How does a small helical protein hold on to a surface that is partly greasy and partly polar? The site on our target, a DUF2190 domain-containing protein from Paenibacillus, offered aromatic and aliphatic side chains on its strands, next to loops with exposed backbone groups and an aspartate. A binder had to cover the former while finding partners for the latter.

Target sequence: MQIVRSGKNADNVPIIVWLAMADSQTIAYGDLIQINGTSRKGEAAVAASTTIVGIAQQAITTTTATAADVIPVAIVRREVVRMAVSQAGTKKTFADTDKYTTAYDLLNKTSIAPDDTTGGMCYVQAYDNTNNTVDVIFADANLANVG

Starting design: MPRYSERERRQLIQSRIDYYRREADDPNASPADREFARLAARFLRRAIDSSRTLLEIHDELRKLYEEFRRQ

Backbone model:
């Protein structure tokens, strides 16, 4: 996933934070990251997350995480993020009537589920039904306050 | 992984230095985590003026941690 608009930065570069990663993670560049509620470390984001941080800017695999297992994460707060649209369900596309007011859920760390609005936090700004991408803003209530 | 300009690379390494400096001063971090944070920050201050990539630096920090742990 990628940030496609950062109108608040003079050089159009997202804000980066370094985040300690939890045990047992397999993170690719571009994966969406959330905070683990127990360890307070970064982990792959899941559906209905309430602790989303941002987009991993480095891949990492952890088993027993150490103090060296820290990666840069691009903060998604107030950013427009381009995400893949899951093709797994019945609804596979977006329309203009889906924009702005309906909160769609993640399927997983890489994609949005267009047929899931339960616990959703992604508000559609634009979509590309040919390439199966969607540009979203994340609801503030579902973001972790990491700085 | 996007290719970073030299300016961007330096900014990222500096922010990683700042991360470890905060960890080193965090009274809630374990003494071992604070000690490693001081070592990591020192390593990064030297690496920022080198030609190392961010991935090379990550790998070297993992090695530094393994050496630290064995003590």
């Amino acid at each position: 996933m990628q940030i496609v608009r950062s109108g608040k930065n003079a050089d159009n570069v997202p804000i980066i934070v370094w985040l300690a990663m939890a045990d047992s993670q397999t993170i690719a560049y571009g994966d969406l990251i959330q905070i683990n509620g127990t360890s307070r470390k970064g982990e792959a984001a899941v559906a209905a997350s309430t602790t989303i941080v941002g987009i991993a800017q480095q891949a990492i695999t952890t088993t027993t995480a150490t103090a060296a297992d820290v990666i840069p994460v691009a903060i998604v707060r107030r950013e427009v993020v381009r995400m893949a649209v899951s093709q797994a369900g019945t609804k596979k596309t977006f329309a203009d009537t889906d924009k702005y007011t309906t909160a769609y859920d993640l399927l997983n760390k890489t994609s949005i589920a267009p047929d899931d609005t339960t616990g959703g936090m992604c508000y559609v700004q634009a979509y590309d039904n040919t390439n199966n991408t969607v540009d979203v803003i994340f609801a503030d209530a579902n973001l972790a306050n990491v700085g | 992984m996007p290719r970073y300009s030299e300016r961007e690379r330096r900014q990222l390494i500096q922010s990683r230095i700042d991360y470890y400096r905060r960890e080193a001063d965090d009274p809630n971090a374990s003494p071992a985590d604070r000690e490693f944070a001081r070592l990591a920050a020192r390593f990064l201050r030297r690496a920022i003026d080198s030609s190392r990539t961010l991935l090379e630096i990550h790998d070297e920090l993992r090695k530094l941690y393994e050496e630290f742990r064995r003590q």

Nothing here was measured: the complexes were predicted, and each effect on binding was judged by scoring the modelled interface.

The binder had 71 residues and three helices. Its first helix lay across the target's Ile16, Trp18 and Val70, its second approached Ala67 and Ala68, and its third reached from Gln58 to Asp69. Each candidate was made from the best design so far and compared with it.

## Candidate 1

With L12Q+R16S, the modelled interface deteriorated sharply, and the binder could not be placed reliably. Its Leu12 had rested against the target's Ile16 and Trp18, while its Arg16 lay along Trp18 and hydrogen-bonded to the backbone of Ala68 and Val70. Glutamine is more polar than leucine and serine far shorter than arginine, so either could have been responsible.

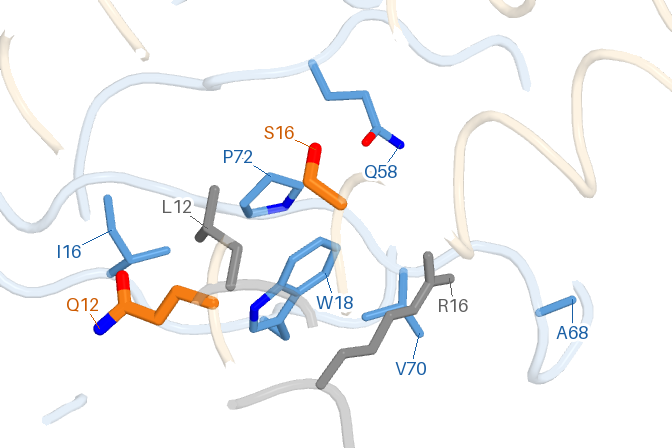
L12Q+R16S near the target's Ile16, Trp18, Ala68 and Val70, with old side chains in gray, new ones in orange and target residues in blue. Throughout, dashed lines are the polar contacts of just the one model drawn; the text follows the consensus of the predictions, so the two can differ.

## Candidate 2

S15T+Y19R scored far below the starting design, with no dependable binding geometry. In the first helix, Ser15 had hydrogen-bonded to the target's Trp18, and Tyr19 had covered Trp18 and Val70. Threonine kept a hydroxyl but is less suited to helices, and arginine put charge where a ring had been. The effects could not be separated.

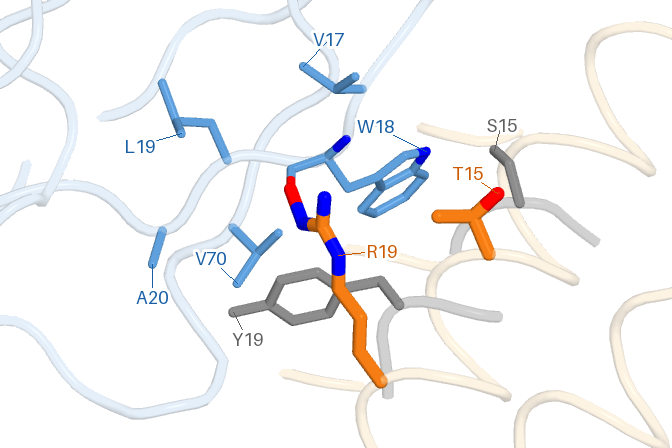
S15T+Y19R beside the target's Trp18, Ala20 and Val70.

## Candidate 3

Y4F+F36M brought a large predicted loss and left the binder's position uncertain. Its loop residue Tyr4 had only grazed the target's Gln57, whereas Phe36, in the second helix, had sat against Ala67 and Ala68. Losing that ring seemed the likelier cause, though Tyr4 lost its hydroxyl too.

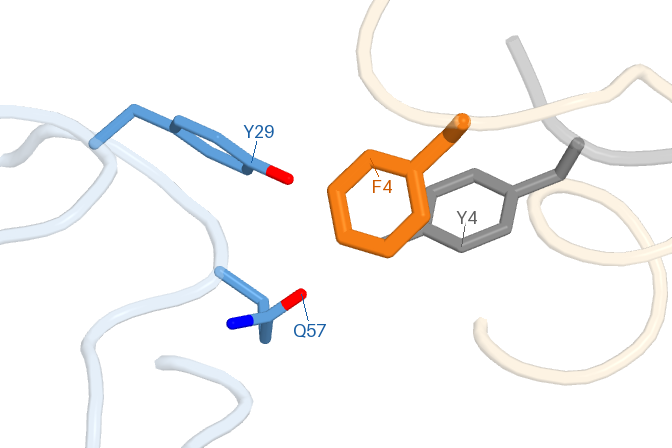
Y4F with the target's Tyr29 and Gln57.

## Candidate 4

L54I+F68L was predicted to be advantageous and became the best design so far. Neither third-helix position had been in steady contact with the target. Afterwards Ile54 just brushed the target's Gln58, and Leu68 remained out of contact. So little changed that the contacts did not explain the gain.

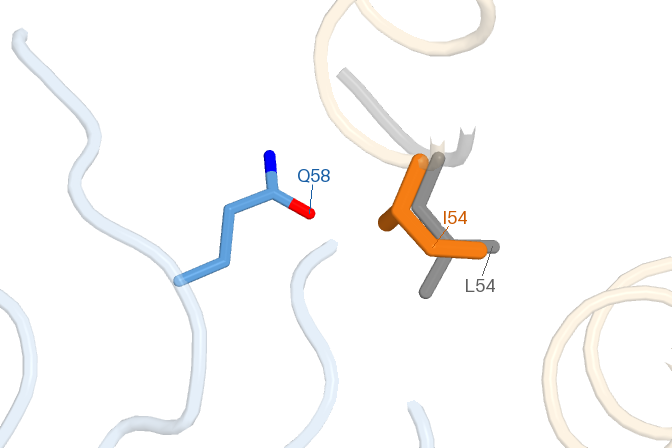
L54I next to the target's Gln58.

## Candidate 5

R16M on its own was predicted to be highly damaging. Methionine still lay against the target's Trp18, but the hydrogen bonds to the backbone of Ala68 and Val70 vanished. The binder's His58 picked up a bond to the Val70 backbone, evidently without compensating. Arginine appeared to do a double job, its hydrocarbon stem covering the ring and its tip donating to carbonyls.

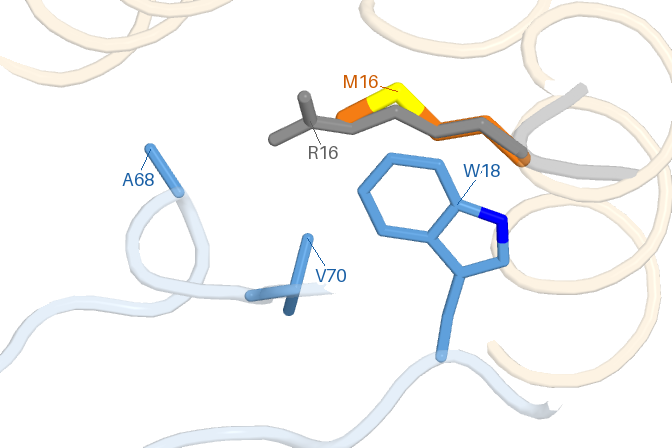
R16M among the target's Trp18, Ala68 and Val70.

## Candidate 6

The modelled interface deteriorated greatly with M1V+R62N. At the binder's N-terminus, valine lost the contact Met1 had made with the target's Gln58. In the third helix, Arg62 had formed a salt bridge with Asp69 and a hydrogen bond to the Thr61 backbone; short, neutral asparagine merely skimmed Ala68 and Asp69. The missing charge and reach were plausible causes, but were not tested alone.

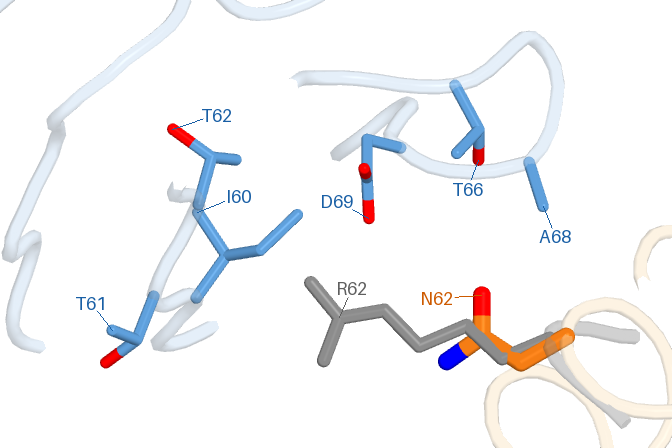
R62N with the target's Thr61, Ala68 and Asp69.

## Candidate 7

R16A+Y65T scored far below the best design so far and yielded no trustworthy complex. Alanine could supply neither the binder's Arg16 hydrogen bonds nor much cover for the target's Trp18. Threonine replaced a third-helix ring that had lain over Thr66 and Ala67. Because losing Arg16 had already been costly, this said little about Tyr65.

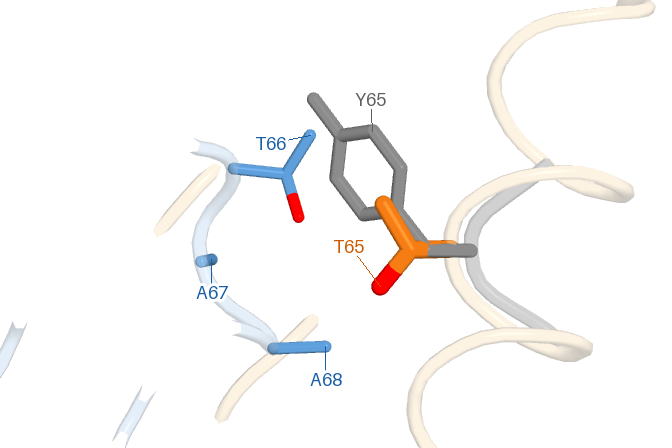
Y65T beside the target's Thr66, Ala67 and Ala68.

## Candidate 8

A32L gave a predicted gain and was carried forward. Neither alanine nor leucine at this second-helix position touched the target consistently, but the neighbouring Asp33 now settled against the target's Ala67. The larger side chain may have acted indirectly, by adjusting how the helix sat.

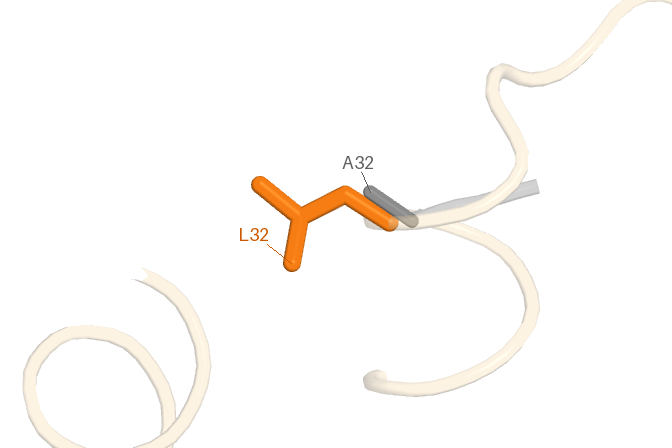
A32L, with no target residue close enough to be drawn.

## Candidate 9

For M1V+L12Y the predicted loss was severe, and no reliable arrangement emerged. The binder's Met1 had touched the target's Gln58, and Leu12 by now nestled against Trp18 and Pro72. Tyrosine may have been too bulky there, although M1V had now appeared in two losing pairs and could also have contributed.

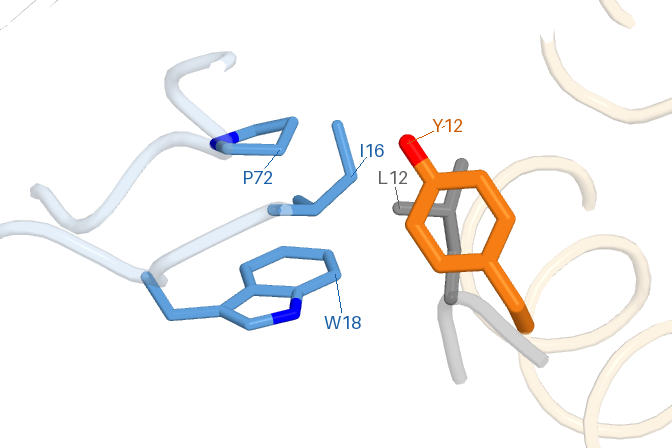
L12Y near the target's Ile16, Trp18 and Pro72.

## Candidate 10

Y4L+F36L was predicted to be very damaging, with the binder's placement unresolved. In the best design so far, Tyr4 hydrogen-bonded to the backbone of the target's Gln57, and Phe36 covered Ala67 and Ala68. Leucine has neither a hydroxyl nor a broad, flat face, so both interactions were at risk.

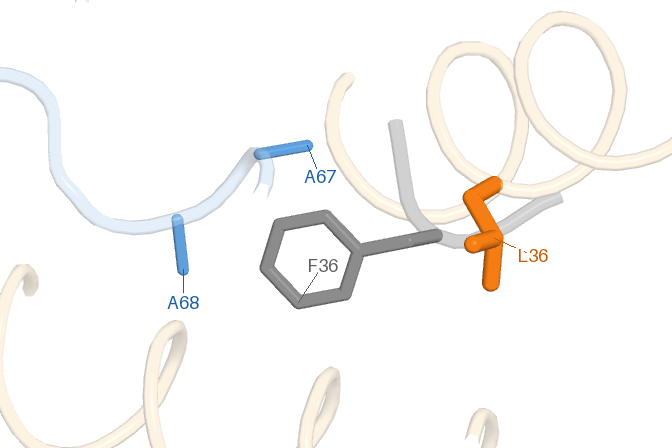
F36L facing the target's Ala67 and Ala68.

## Candidate 11

L12W+R16M also scored far below the best design so far, without a credible docked structure. The binder's Leu12, against the target's Trp18 and Pro72, became a much larger ring, and Arg16 lost the tip that bonded to the Ala68 backbone. Tryptophan may have crowded the site, but R16M alone had already caused a large predicted loss.

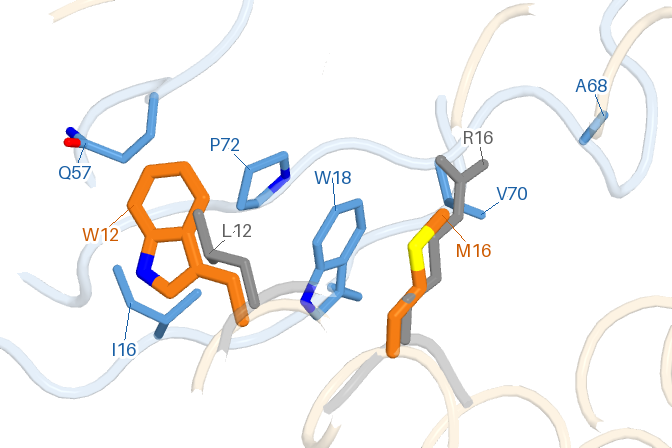
L12W+R16M around the target's Trp18, Ala68 and Pro72.

## Candidate 12

With Y4P+S15L the modelled interface improved, and both mutations were kept. Pro4 gave up the hydrogen bond to the target's Gln57 backbone, but the binder's Met1 made a backbone-to-backbone bond there instead. Leu15 traded serine's bond to Trp18 for nonpolar contact with Ile16, while the backbone of Leu12 bonded to Trp18. Both target residues thus kept a polar partner as Ile16 gained cover, a plausible source of the gain, though neither mutation could be credited alone.

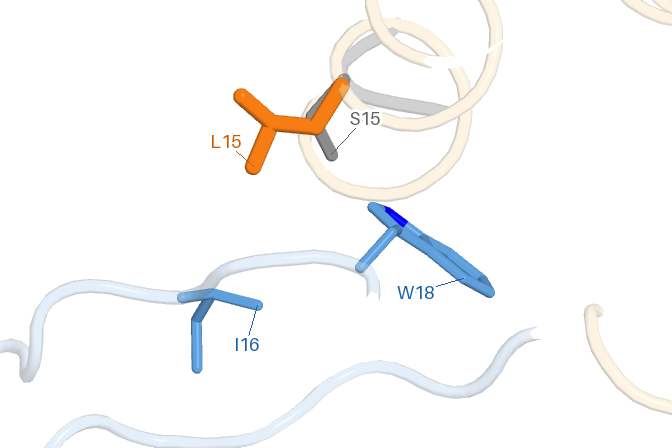
S15L beside the target's Ile16 and Trp18.

## Candidate 13

F36M, now by itself, produced a large predicted loss. Methionine did not maintain the ring's contact with the target's Ala67 and Ala68, and the binder's Asp33 also left Ala67, although Tyr65 gained contact with Ala68. Alanines offer little surface, and a rigid ring probably covered them better than a flexible chain could.

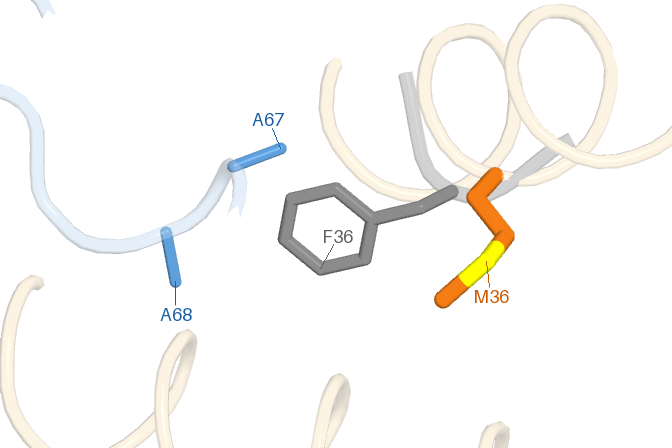
F36M with the target's Ala67 and Ala68.

## Candidate 14

Y19F+I54R made the modelled interface deteriorate markedly. Phe19 preserved the contacts with the target's Trp18 and Val70. Arg54 hydrogen-bonded to the Gln57 backbone, where isoleucine had lightly touched Trp18 and Gln58. Meanwhile the binder's Met1 exchanged its Gln57 bond for contact with Tyr29, and Asp33 lost Ala67. Arginine may have displaced the N-terminus, but the missing tyrosine hydroxyl could also have mattered.

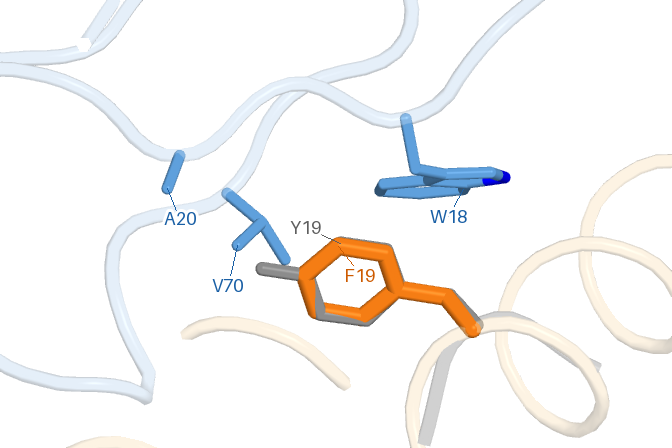
Y19F near the target's Trp18, Ala20 and Val70.

## Candidate 15

Y20F+F36L was predicted to be strongly damaging and gave no convincing complex. The binder's Tyr20, in the first helix, had hydrogen-bonded to the backbone of the target's Ala67, which a phenylalanine side chain cannot do. Phe36 had covered Ala67 and Ala68, so both mutations probably loosened the hold on the same loop.

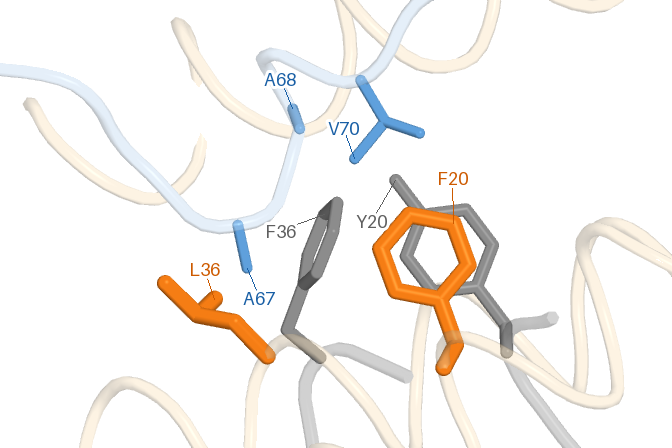
Y20F+F36L by the target's Ala67, Ala68 and Val70.

## Candidate 16

Y19F+E66P scored below the best design so far. Phe19 again kept its contacts with the target's Trp18 and Val70, while the binder's position 66 lost a glancing contact with the target's Thr66. Proline lacks the amide hydrogen a helix needs and may have distorted the third helix, but Y19F could not be cleared.

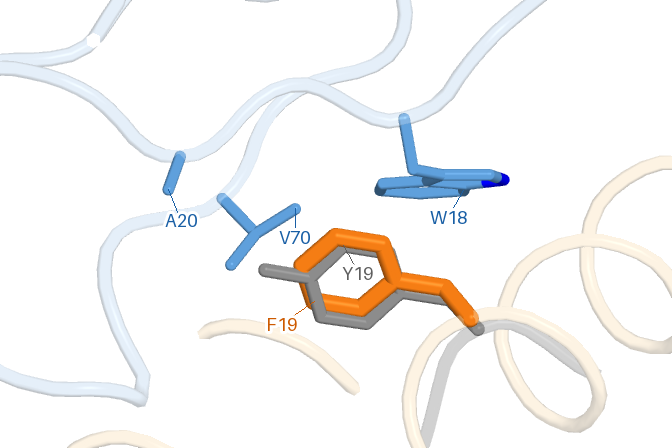
Y19F against the target's Trp18 and Val70.

## Candidate 17

F36L alone led to a large predicted loss. Leucine had no lasting contact with the target, the binder's Asp33 lost Ala67, and Tyr65 shifted from Thr66 towards Ala68. This echoed methionine: being hydrophobic was apparently insufficient without the ring's shape and reach.

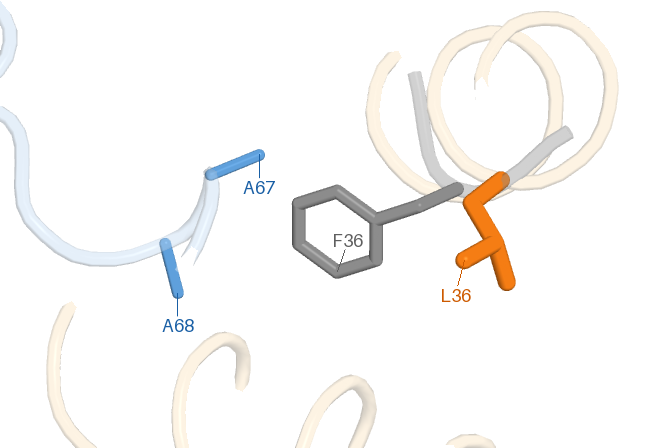
F36L near the target's Ala67 and Ala68.

## What the predictions favored

The best design overall was candidate 12, carrying Y4P+S15L+A32L+L54I+F68L. It scored far above the start, and its interface was predicted with confidence.

Final design: MPRPSERERRQLIQLRIDYYRREADDPNASPLDREFARLAARFLRRAIDSSRTILEIHDELRKLYEELRRQ

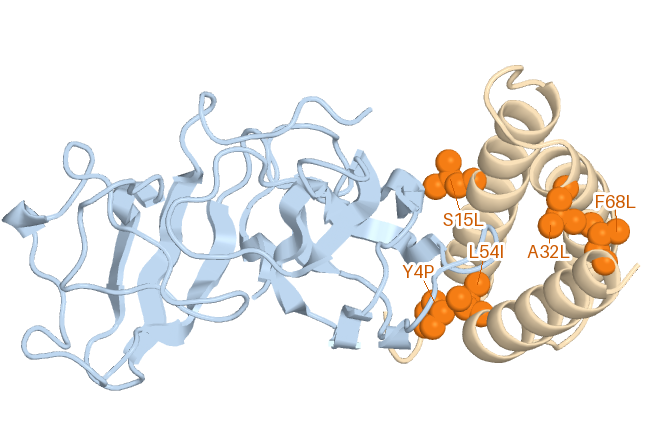
The whole final complex, with the target in pale blue, the binder in pale orange and side chains that differ from the start as orange spheres.

On the target's strands, the predictions favored nonpolar cover: the binder's Leu12 against Trp18 and Pro72, Leu15 against Ile16, and Tyr19 over Trp18 and Val70. Polar or bulky replacements at position 12, and arginine or phenylalanine at 19, lost, though always alongside another mutation.

The clearest preferences, supported by single mutations, were for the binder's Arg16, spanning Trp18 and the Ala68 backbone, and Phe36, covering Ala67 and Ala68. With less certainty, the predictions favored keeping Tyr20's hydroxyl at the Ala67 backbone, Arg62's charge at Asp69 and Tyr65's ring over Thr66 and Ala67. At the rim, Met1, Pro2 and Leu55 met the target's Gln57, Tyr29 and Gln58, respectively.

Above all, the predictions argued against taking the polar tip from position 16 or the ring from position 36. They favored a binder that covered the patch around Trp18 and held the neighbouring loop with aromatic rings and long hydrogen-bond donors.